The target is an integrase DNA-binding domain-containing protein from Paraburkholderia.

Target sequence: MALTDVTIRNTKPGKKQQKLYNGGGLLLVTPTGSKRWIFKYRFAGKEKSLALGVYPDVPLADARKRRDDAREKLAAKH

Starting antibody Fv, with VH and VL each numbered sequentially: VH: EVQLQESGPSLVKPSQTLSLTCSVTGVSIDTDDWNWIRKFPGNKFEYMGYIYLLGGAYYNPSLKSRISFTRDTSKNQFYLKLNSVTTEDTATYYCAIHDIDIWGAGTTVTVSS VL: DVVMTQSPVSLPVSLGDQASISCRSSQSLVDYDDDSLLHWFLQKPGQSPKLLIYKASNRQSGVPDRFSGSGSGTDFTFKISRVEAEDLGVYFCFQDLDEPFTFGGGTKLEIK

Computed backbone of the complex, before any changes:
């Protein structure tokens, strides 16, 4: 199921870090309630986790564009 | 091997803008996230923020009104600007790669009249 | 901010002694994969910080096995089984689970 802005706004912080799937990217919800966009990719057998911005300063539509741009840039470099 | 080196003034007057450069070799800066961290006298570290792979930044809220990060991928450098400094900004400033496992050597900045 | 409380502030030792340093966080440092995002650094005089232990208990490549870390969640311990002269300096815990990322206040390991 595709992530929606309503789901993001309604996700409350918990005791540990949570993840919401965003179609090849992730939104992490920290215990203090920070909501961070990350991009995971594999390089040389290792998984890396790179930052794309913070919700709501970076809203869902922009996060999707950033995810796609990061994927393209890293594919061209690696 | 990845190496980082900070550069900039060692003395800045109150109310001025502090500008620092981190020069990176061994990896392209547009393939990772990059950190600024400072250490005050008395062994107290403060995490200042990081530059995203795509060029945006996260700033520590304690500094958000005064701080900005930029980069120049053609020079493989990224930069710190801290406006309106006071003596409380006297510290050793470090840059570091994403996982904070490789740091620059640090540059000591004194804010004094 | 996540407060990292480190003790002791100063730890005088004789060479060959065991050293033990405590770090406590004001919040759980457990990530979505159940790792604790707590790391230990050493800063020797005149040098930049060096990562020793990551994710509470994993030794960084090249770090001697006399260094170890344990704990999870909010309470963490760093140990040196037999202190050597090269181990002197200030040890810091650091968390990168929740922004802004924060350091402990440091523990100075010094010779009696």
């Amino acid at each position: 199921m595709a992530l929606t802005d309503v789901t993001i706004r309604n996700t409350k912080p918990g005791k540990k870090q949570q993840k919401l799937y965003n179609g090849g990217g992730l939104l992490l919800v920290t215990p203090t309630g920070s909501k961070r966009w990350i991009f995971k990719y594999r390089f040389a057998g290792k998984e890396k986790s790179l930052a794309l911005g913070v919700y709501p300063d970076v809203p869902l539509a922009d996060a999707r564009k950033r995810r796609d741009d990061a994927r393209e840039k890293l594919a061209a470099k690696h | 091997e990845v190496q980082l080196q900070e550069s900039g003034p060692s003395l800045v007057k109150p109310s001025q803008t502090l500008s620092l450069t981190c020069s990176v070799t061994g990896v392209s800066i547009d393939t990772d996230d990059w950190n600024w961290i400072r250490k005050f006298p008395g062994n107290k570290f403060e995490y200042m923020g990081y530059i995203y792979l795509l060029g945006g930044a996260y700033y520590n809220p304690s500094l958000k009104s005064r701080i900005s990060f930029t980069r120049d991928t053609s020079k493989n450098q990224f930069y710190l600007k801290l406006n309106s400094v006071t003596t409380e900004d006297t510290a050793t400033y470090y840059c570091a790669i994403h996982d904070i496992d490789i740091w620059g050597a640090g540059t000591t900045v004194t804010v004094s009249s | 901010d996540v407060v990292m409380t480190q003790s002791p502030v100063s730890l005088p030792v004789s060479l060959g002694d065991q050293a033990s340093i405590s770090c406590r966080s004001s919040q759980s440092l457990v990530d979505y994969d159940d790792d604790s995002l707590l790391h230990w650094f050493l800063q020797k005089p005149g040098q930049s910080p060096k990562l020793l232990i990551y994710k509470a208990s994993n030794r960084q490549s090249g770090v001697p096995d006399r260094f170890s870390g344990s704990g999870s969640g909010t309470d963490f311990t760093f140990k040196i089984s037999r202190v050597e002269a090269e181990d002197l300096g200030v040890y810091f815990c650091f968390q990168d689970l929740d922004e802004p990322f924060t350091f402990g206040g440091g523990t100075k390991l010094e010779i009696k």

All structures and binding effects described here come from computation, not measurement.

VL p.Tyr32Phe changes a tyrosine that lies against target Gln17, Lys19 and Leu28 and hydrogen-bonds to Lys40. Would you keep this variant or drop it?

Prediction: Drop it; modelled binding suffers badly, and no reliable complex emerges. Phenylalanine lacks only the hydroxyl, which suggests that this polar group matters beside the target's lysines.

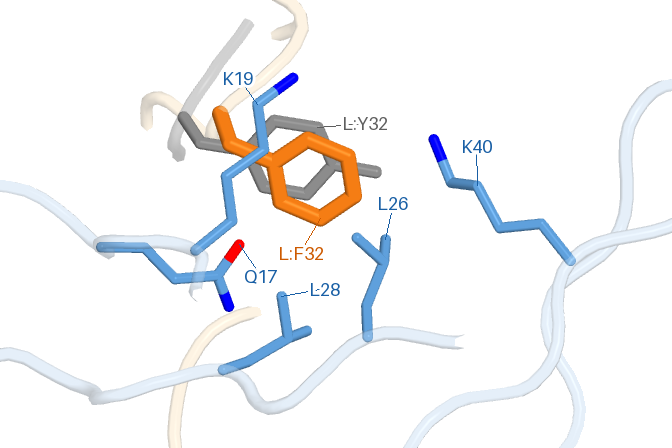
VL p.Tyr32Phe near target Gln17, Lys19, Leu28 and Lys40, with the old side chain gray, the new one orange and target residues blue. Only one of the repeated predictions is pictured each time, with dashes for its possible hydrogen bonds; only those that persist from model to model count as bonds in the text.

VH p.Asp32Ser replaces an aspartate that forms a salt bridge with target Lys48. Does predicted binding go up, go down or stay flat?

Prediction: Down, steeply. The antibody cannot be placed on the target with confidence. Serine is polar but neutral, so the missing charge is a likely cause.

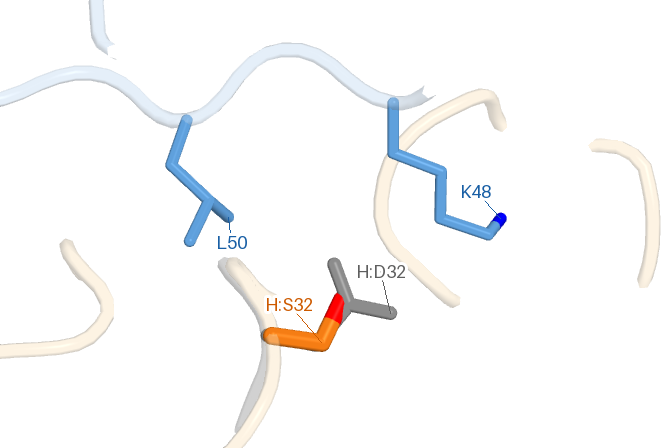
VH p.Asp32Ser with target Lys48 and Leu50.

VH Asp30 rests against target Lys73 and pairs with the charges of both Lys73 and Lys77. Does p.Asp30Ile impair binding?

Prediction: Yes, binding is expected to be severely impaired, and the binding mode becomes uncertain. Isoleucine could touch a lysine's carbon chain, but it cannot supply the two salt bridges that probably secure this loop to the target helix.

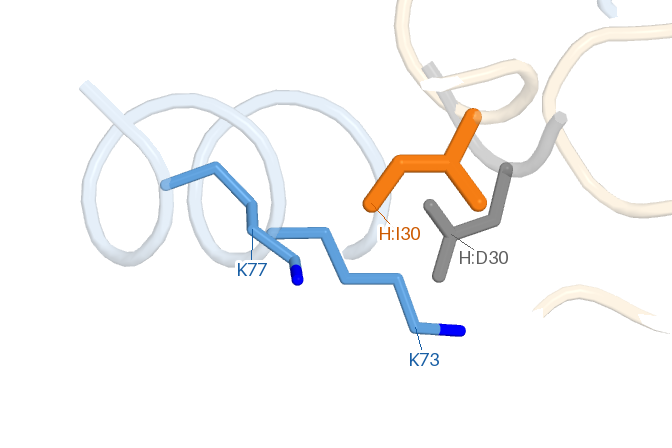
VH p.Asp30Ile with target Lys73 and Lys77.

VH His98, in CDR-H3, hydrogen-bonds to the backbone of target Ser49. Is binding lost with p.His98Glu?

Prediction: No, modelled binding is gained. Glutamate keeps the hydrogen bond and adds a salt bridge to target Lys48. VH Asp99 and Asp101 also pair with target Lys46, and VL Tyr32 packs against target Lys40. A more acidic loop appears to suit this lysine-rich strand. The substitution joins the parent sequence, the best design so far, on which each later variant is built.

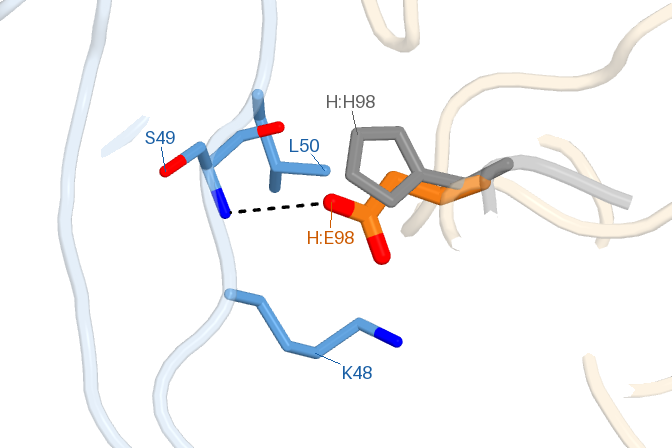
VH p.His98Glu with target Lys48, Ser49 and Leu50.

VL Asp34, in CDR-L1, makes a salt bridge to Lys16 in a target loop. Is p.Asp34Gly an upgrade?

Prediction: No, a downgrade in predicted binding. Glycine makes no lasting contact. Across the interface, VH Glu98 loses its bond to target Ser49, and VH Asp30 and Leu54 lose some packing against the helix. The salt bridge may help hold the whole Fv in position, though glycine could also loosen its own loop.

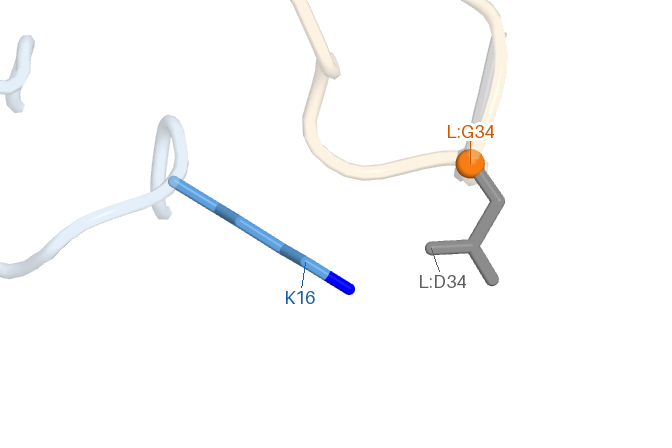
VL p.Asp34Gly with target Lys16.

VL Asp98, in CDR-L3, nestles against target Thr30 and Thr32, hydrogen-bonding to both and to the Thr32 backbone. Is p.Asp98Trp one to keep or to drop?

Prediction: Drop it; computed binding is far worse, with no dependable docking. The large indole probably fits poorly here, and it cannot accept hydrogen bonds as a carboxylate does.

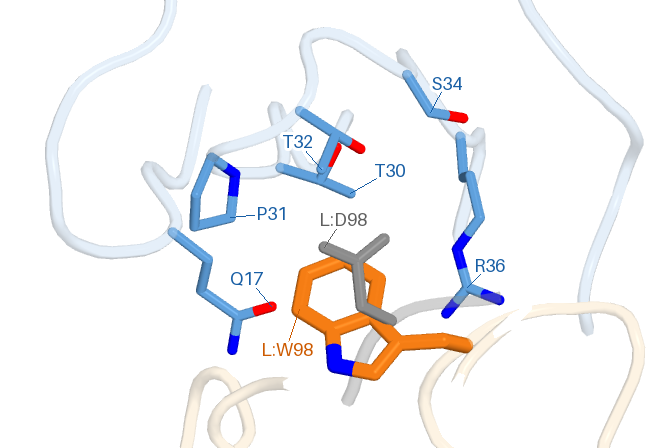
VL p.Asp98Trp with target Thr30, Pro31 and Thr32.

VH Asp33 touches target Leu50 and hydrogen-bonds to the backbone of Ala51. Up, down or flat: how does p.Asp33His affect binding?

Prediction: Down, by a wide margin, and the modelled complex is no longer trustworthy. A compact carboxylate is a good partner for an exposed backbone NH, and the bulkier ring may be unable to match its geometry.

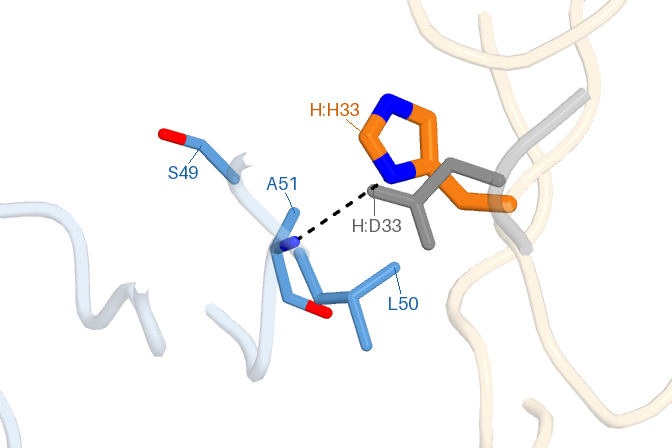
VH p.Asp33His with target Ser49, Leu50 and Ala51.

VL p.Asp98Glu lengthens the acid that hydrogen-bonds to target Thr30 and Thr32 by one carbon. Does it impair binding?

Prediction: No, it improves predicted binding, and the parent sequence takes it on. Glutamate makes the same contacts as aspartate, while VL Tyr32 loses its packing on target Lys40. The extra reach may ease the hydrogen-bond geometry, but the contacts alone do not explain the gain.

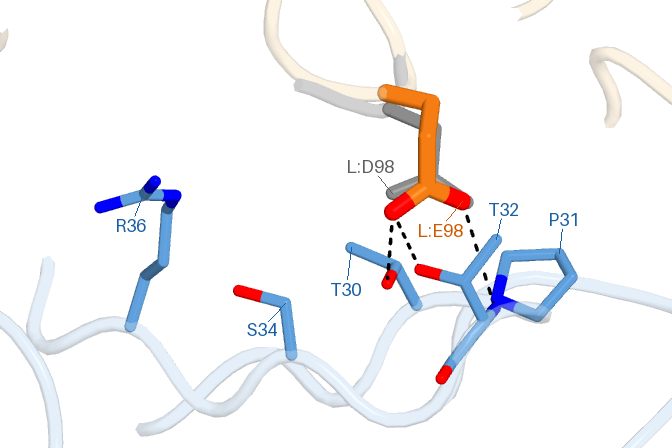
VL p.Asp98Glu with target Thr30, Pro31 and Thr32.

VH Thr31 now sits against target Leu74, Lys77 and His78, at the end of the helix. Is binding lost with p.Thr31Phe?

Prediction: Yes, modelled binding declines sharply. The ring keeps Leu74 but otherwise shifts to target Tyr41, Leu50 and Lys73. VH Asp30, Asp32 and Leu53 lose their packing on target Lys73, Lys48 and Leu74, respectively. Phenylalanine seems to find its hydrophobic contacts by displacing its neighbours.

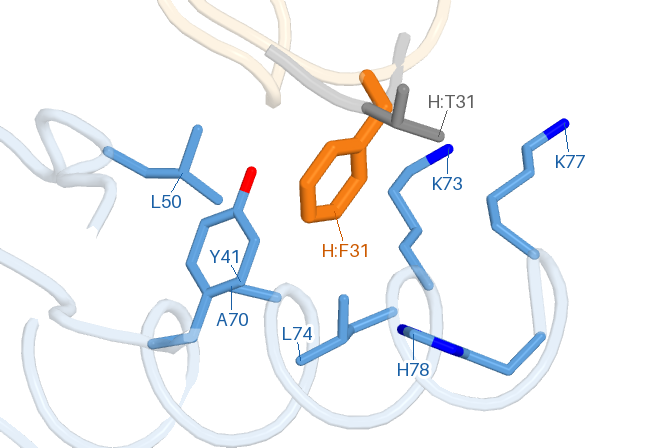
VH p.Thr31Phe with target Tyr41, Leu50, Lys73, Leu74, Lys77 and His78.

VH p.Asp32Gly removes a side chain that both leans on target Lys48 and pairs with its charge. Is it an upgrade?

Prediction: No, a large downgrade in computed binding. Glycine only grazes target Leu50. VH Thr31 lets go of target Leu74 and His78, and the contact with target Lys73 passes from VH Leu54 to Leu53. VH Glu98, whose bridge to target Lys48 has lapsed in the parent sequence, forms it again but evidently cannot compensate. As with serine, losing the acid looks costly.

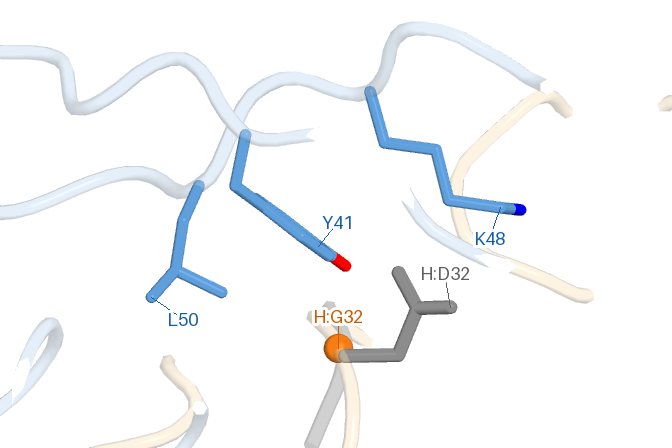
VH p.Asp32Gly with target Tyr41, Lys48 and Leu50.

VH Leu53, in CDR-H2, contacts target Leu50 and Leu74, where strand meets helix. Should p.Leu53Glu be kept or dropped?

Prediction: Drop it; expected binding suffers greatly. Glutamate still touches Leu50 but leaves Leu74 and forms a salt bridge with target Lys73, which VH Asp30 then loses. VH Thr31 also slips off target Leu74. The variant apparently gives up hydrophobic packing only to take a lysine that already has a partner.

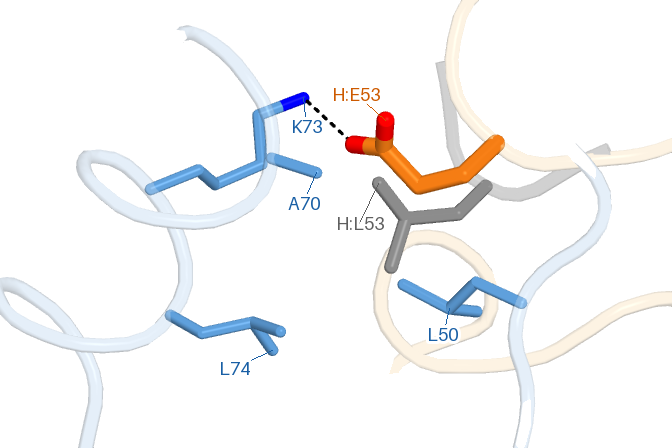
VH p.Leu53Glu with target Leu50, Ala70, Lys73 and Leu74.

VL Leu97 fits against target Gln17 and Pro31. With p.Leu97Phe, is binding up, down or flat?

Prediction: Down, and heavily, with no convincing bound arrangement. Both residues are hydrophobic, so the trouble is probably the size and shape of the rigid ring.

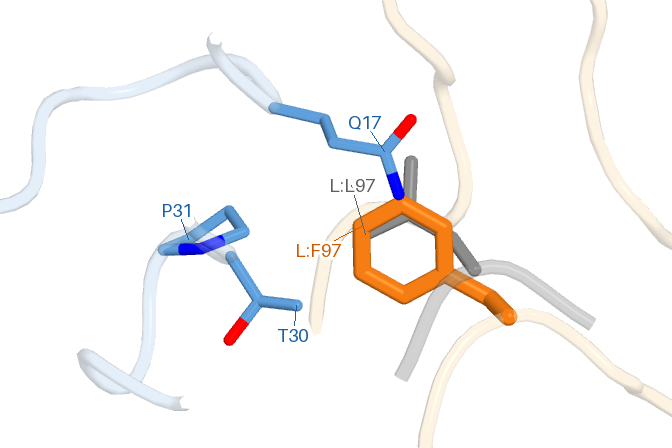
VL p.Leu97Phe with target Gln17, Thr30 and Pro31.

VL Ser28 only brushes target Lys15 and Pro31. Does p.Ser28Asn impair binding?

Prediction: No; modelled binding is left about intact. Asparagine gains a hydrogen bond to the backbone of target Lys15, while VL Glu98 loses its bond to the backbone of target Thr32. The two changes may cancel, and the parent sequence retains serine.

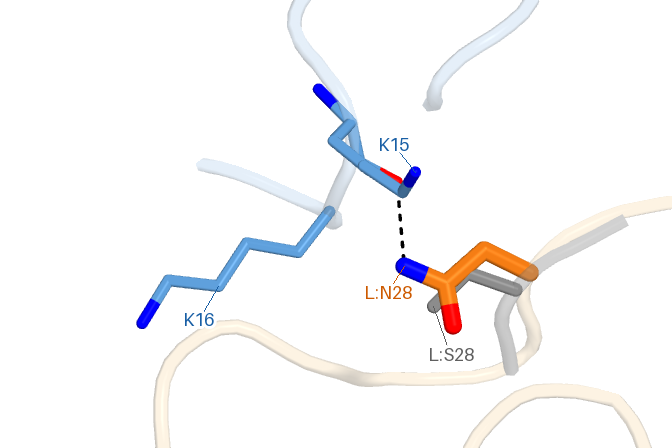
VL p.Ser28Asn with target Lys15 and Lys16.

VH p.Asp32His puts an imidazole in place of the acid that packs and pairs with target Lys48. Is binding lost?

Prediction: Yes, predicted binding falls a long way. Histidine makes only faint contact with target Tyr41 and Leu50. VH Thr31 and Leu53 both lose target Leu74, and Thr31 also loses target His78. Serine, glycine and histidine differ in size but all lack the negative charge, which points to the salt bridge as the requirement.

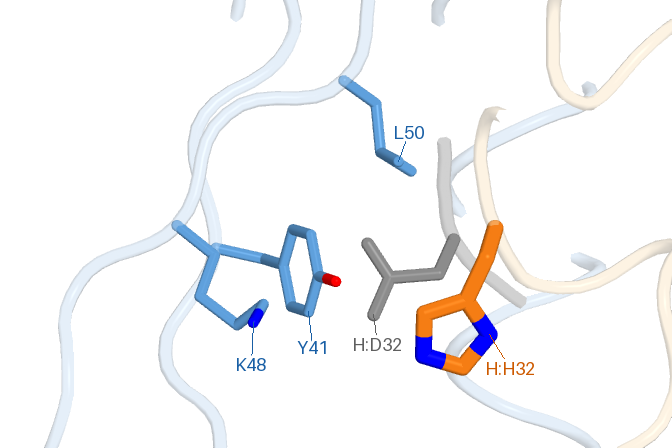
VH p.Asp32His with target Tyr41, Lys48 and Leu50.

VH Tyr52 lies along target strand residues Ala51, Leu52 and Gly53. Is p.Tyr52Glu an upgrade?

Prediction: Yes, an upgrade in computed binding, and it enters the parent sequence. Glutamate touches only Ala51 and forms no salt bridge, although target Arg36 and Arg66 are in the vicinity. The contacts do not account for the improvement; the tyrosine ring may simply be an awkward fit.

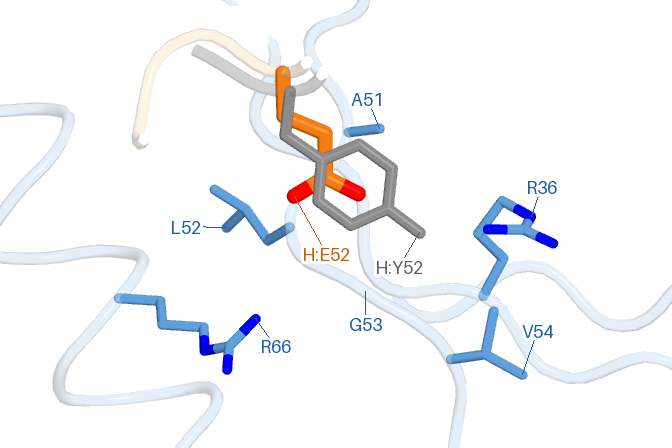
VH p.Tyr52Glu with target Arg36, Ala51, Leu52, Gly53 and Arg66.

VH p.Glu52Met replaces that glutamate, which touches only target Ala51, with an uncharged chain of similar length. Would you keep it or drop it?

Prediction: Either way; modelled binding hardly shifts, and glutamate stays. Methionine restores contact with target Leu52 and Gly53. The VL Leu97 backbone gains a hydrogen bond to target Arg36, while VH Leu54 loses target Ala70. Since both flexible side chains fare alike, shedding the ring may matter more than adding a charge.

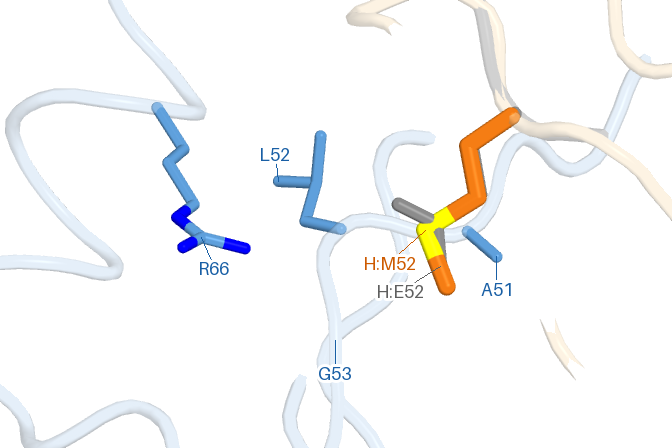
VH p.Glu52Met with target Ala51, Leu52, Gly53 and Arg66.

The best design carries VH p.Tyr52Glu, VH p.His98Glu and VL p.Asp98Glu. It is predicted to bind far better than the starting Fv, with a confidently modelled interface.

Final sequence: VH: EVQLQESGPSLVKPSQTLSLTCSVTGVSIDTDDWNWIRKFPGNKFEYMGYIELLGGAYYNPSLKSRISFTRDTSKNQFYLKLNSVTTEDTATYYCAIEDIDIWGAGTTVTVSS VL: DVVMTQSPVSLPVSLGDQASISCRSSQSLVDYDDDSLLHWFLQKPGQSPKLLIYKASNRQSGVPDRFSGSGSGTDFTFKISRVEAEDLGVYFCFQDLEEPFTFGGGTKLEIK

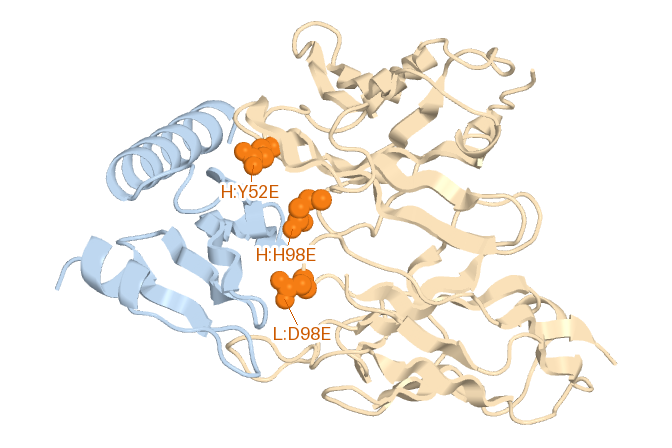
The final complex, with the target pale blue, the binder pale orange and the side chains that differ from the start as orange spheres.

What does this target want from a binder?

The predictions favor acids placed to meet its basic residues: VH Asp30 at target Lys73 and Lys77, VH Asp32 at Lys48, and VL Asp34 at Lys16. VH Asp99 and Asp101 at target Lys46, and VL Glu99 at target Arg36, follow the same pattern but are not tested. Carboxylates also serve as hydrogen-bond partners, with VH Asp33 and Glu98 on the target backbone at Ala51 and Ser49, and VL Glu98 at target Thr30 and Thr32.

Among these polar anchors, the models favor modest side chains for packing: VH Thr31 and Leu53 around target Leu74, VL Leu97 against target Pro31, and a flexible residue at VH 52. The ring at VL 32, which lies across target Gln17, Lys19 and Leu28, does best with its hydroxyl, while VL 28 accepts serine or asparagine.

The changes to avoid, on these predictions, are neutralizing the anchoring acids, putting bulky aromatics at VH 31, VL 97 or VL 98, and adding an acid at VH 53, where it trades hydrophobic contact for a lysine that is already paired.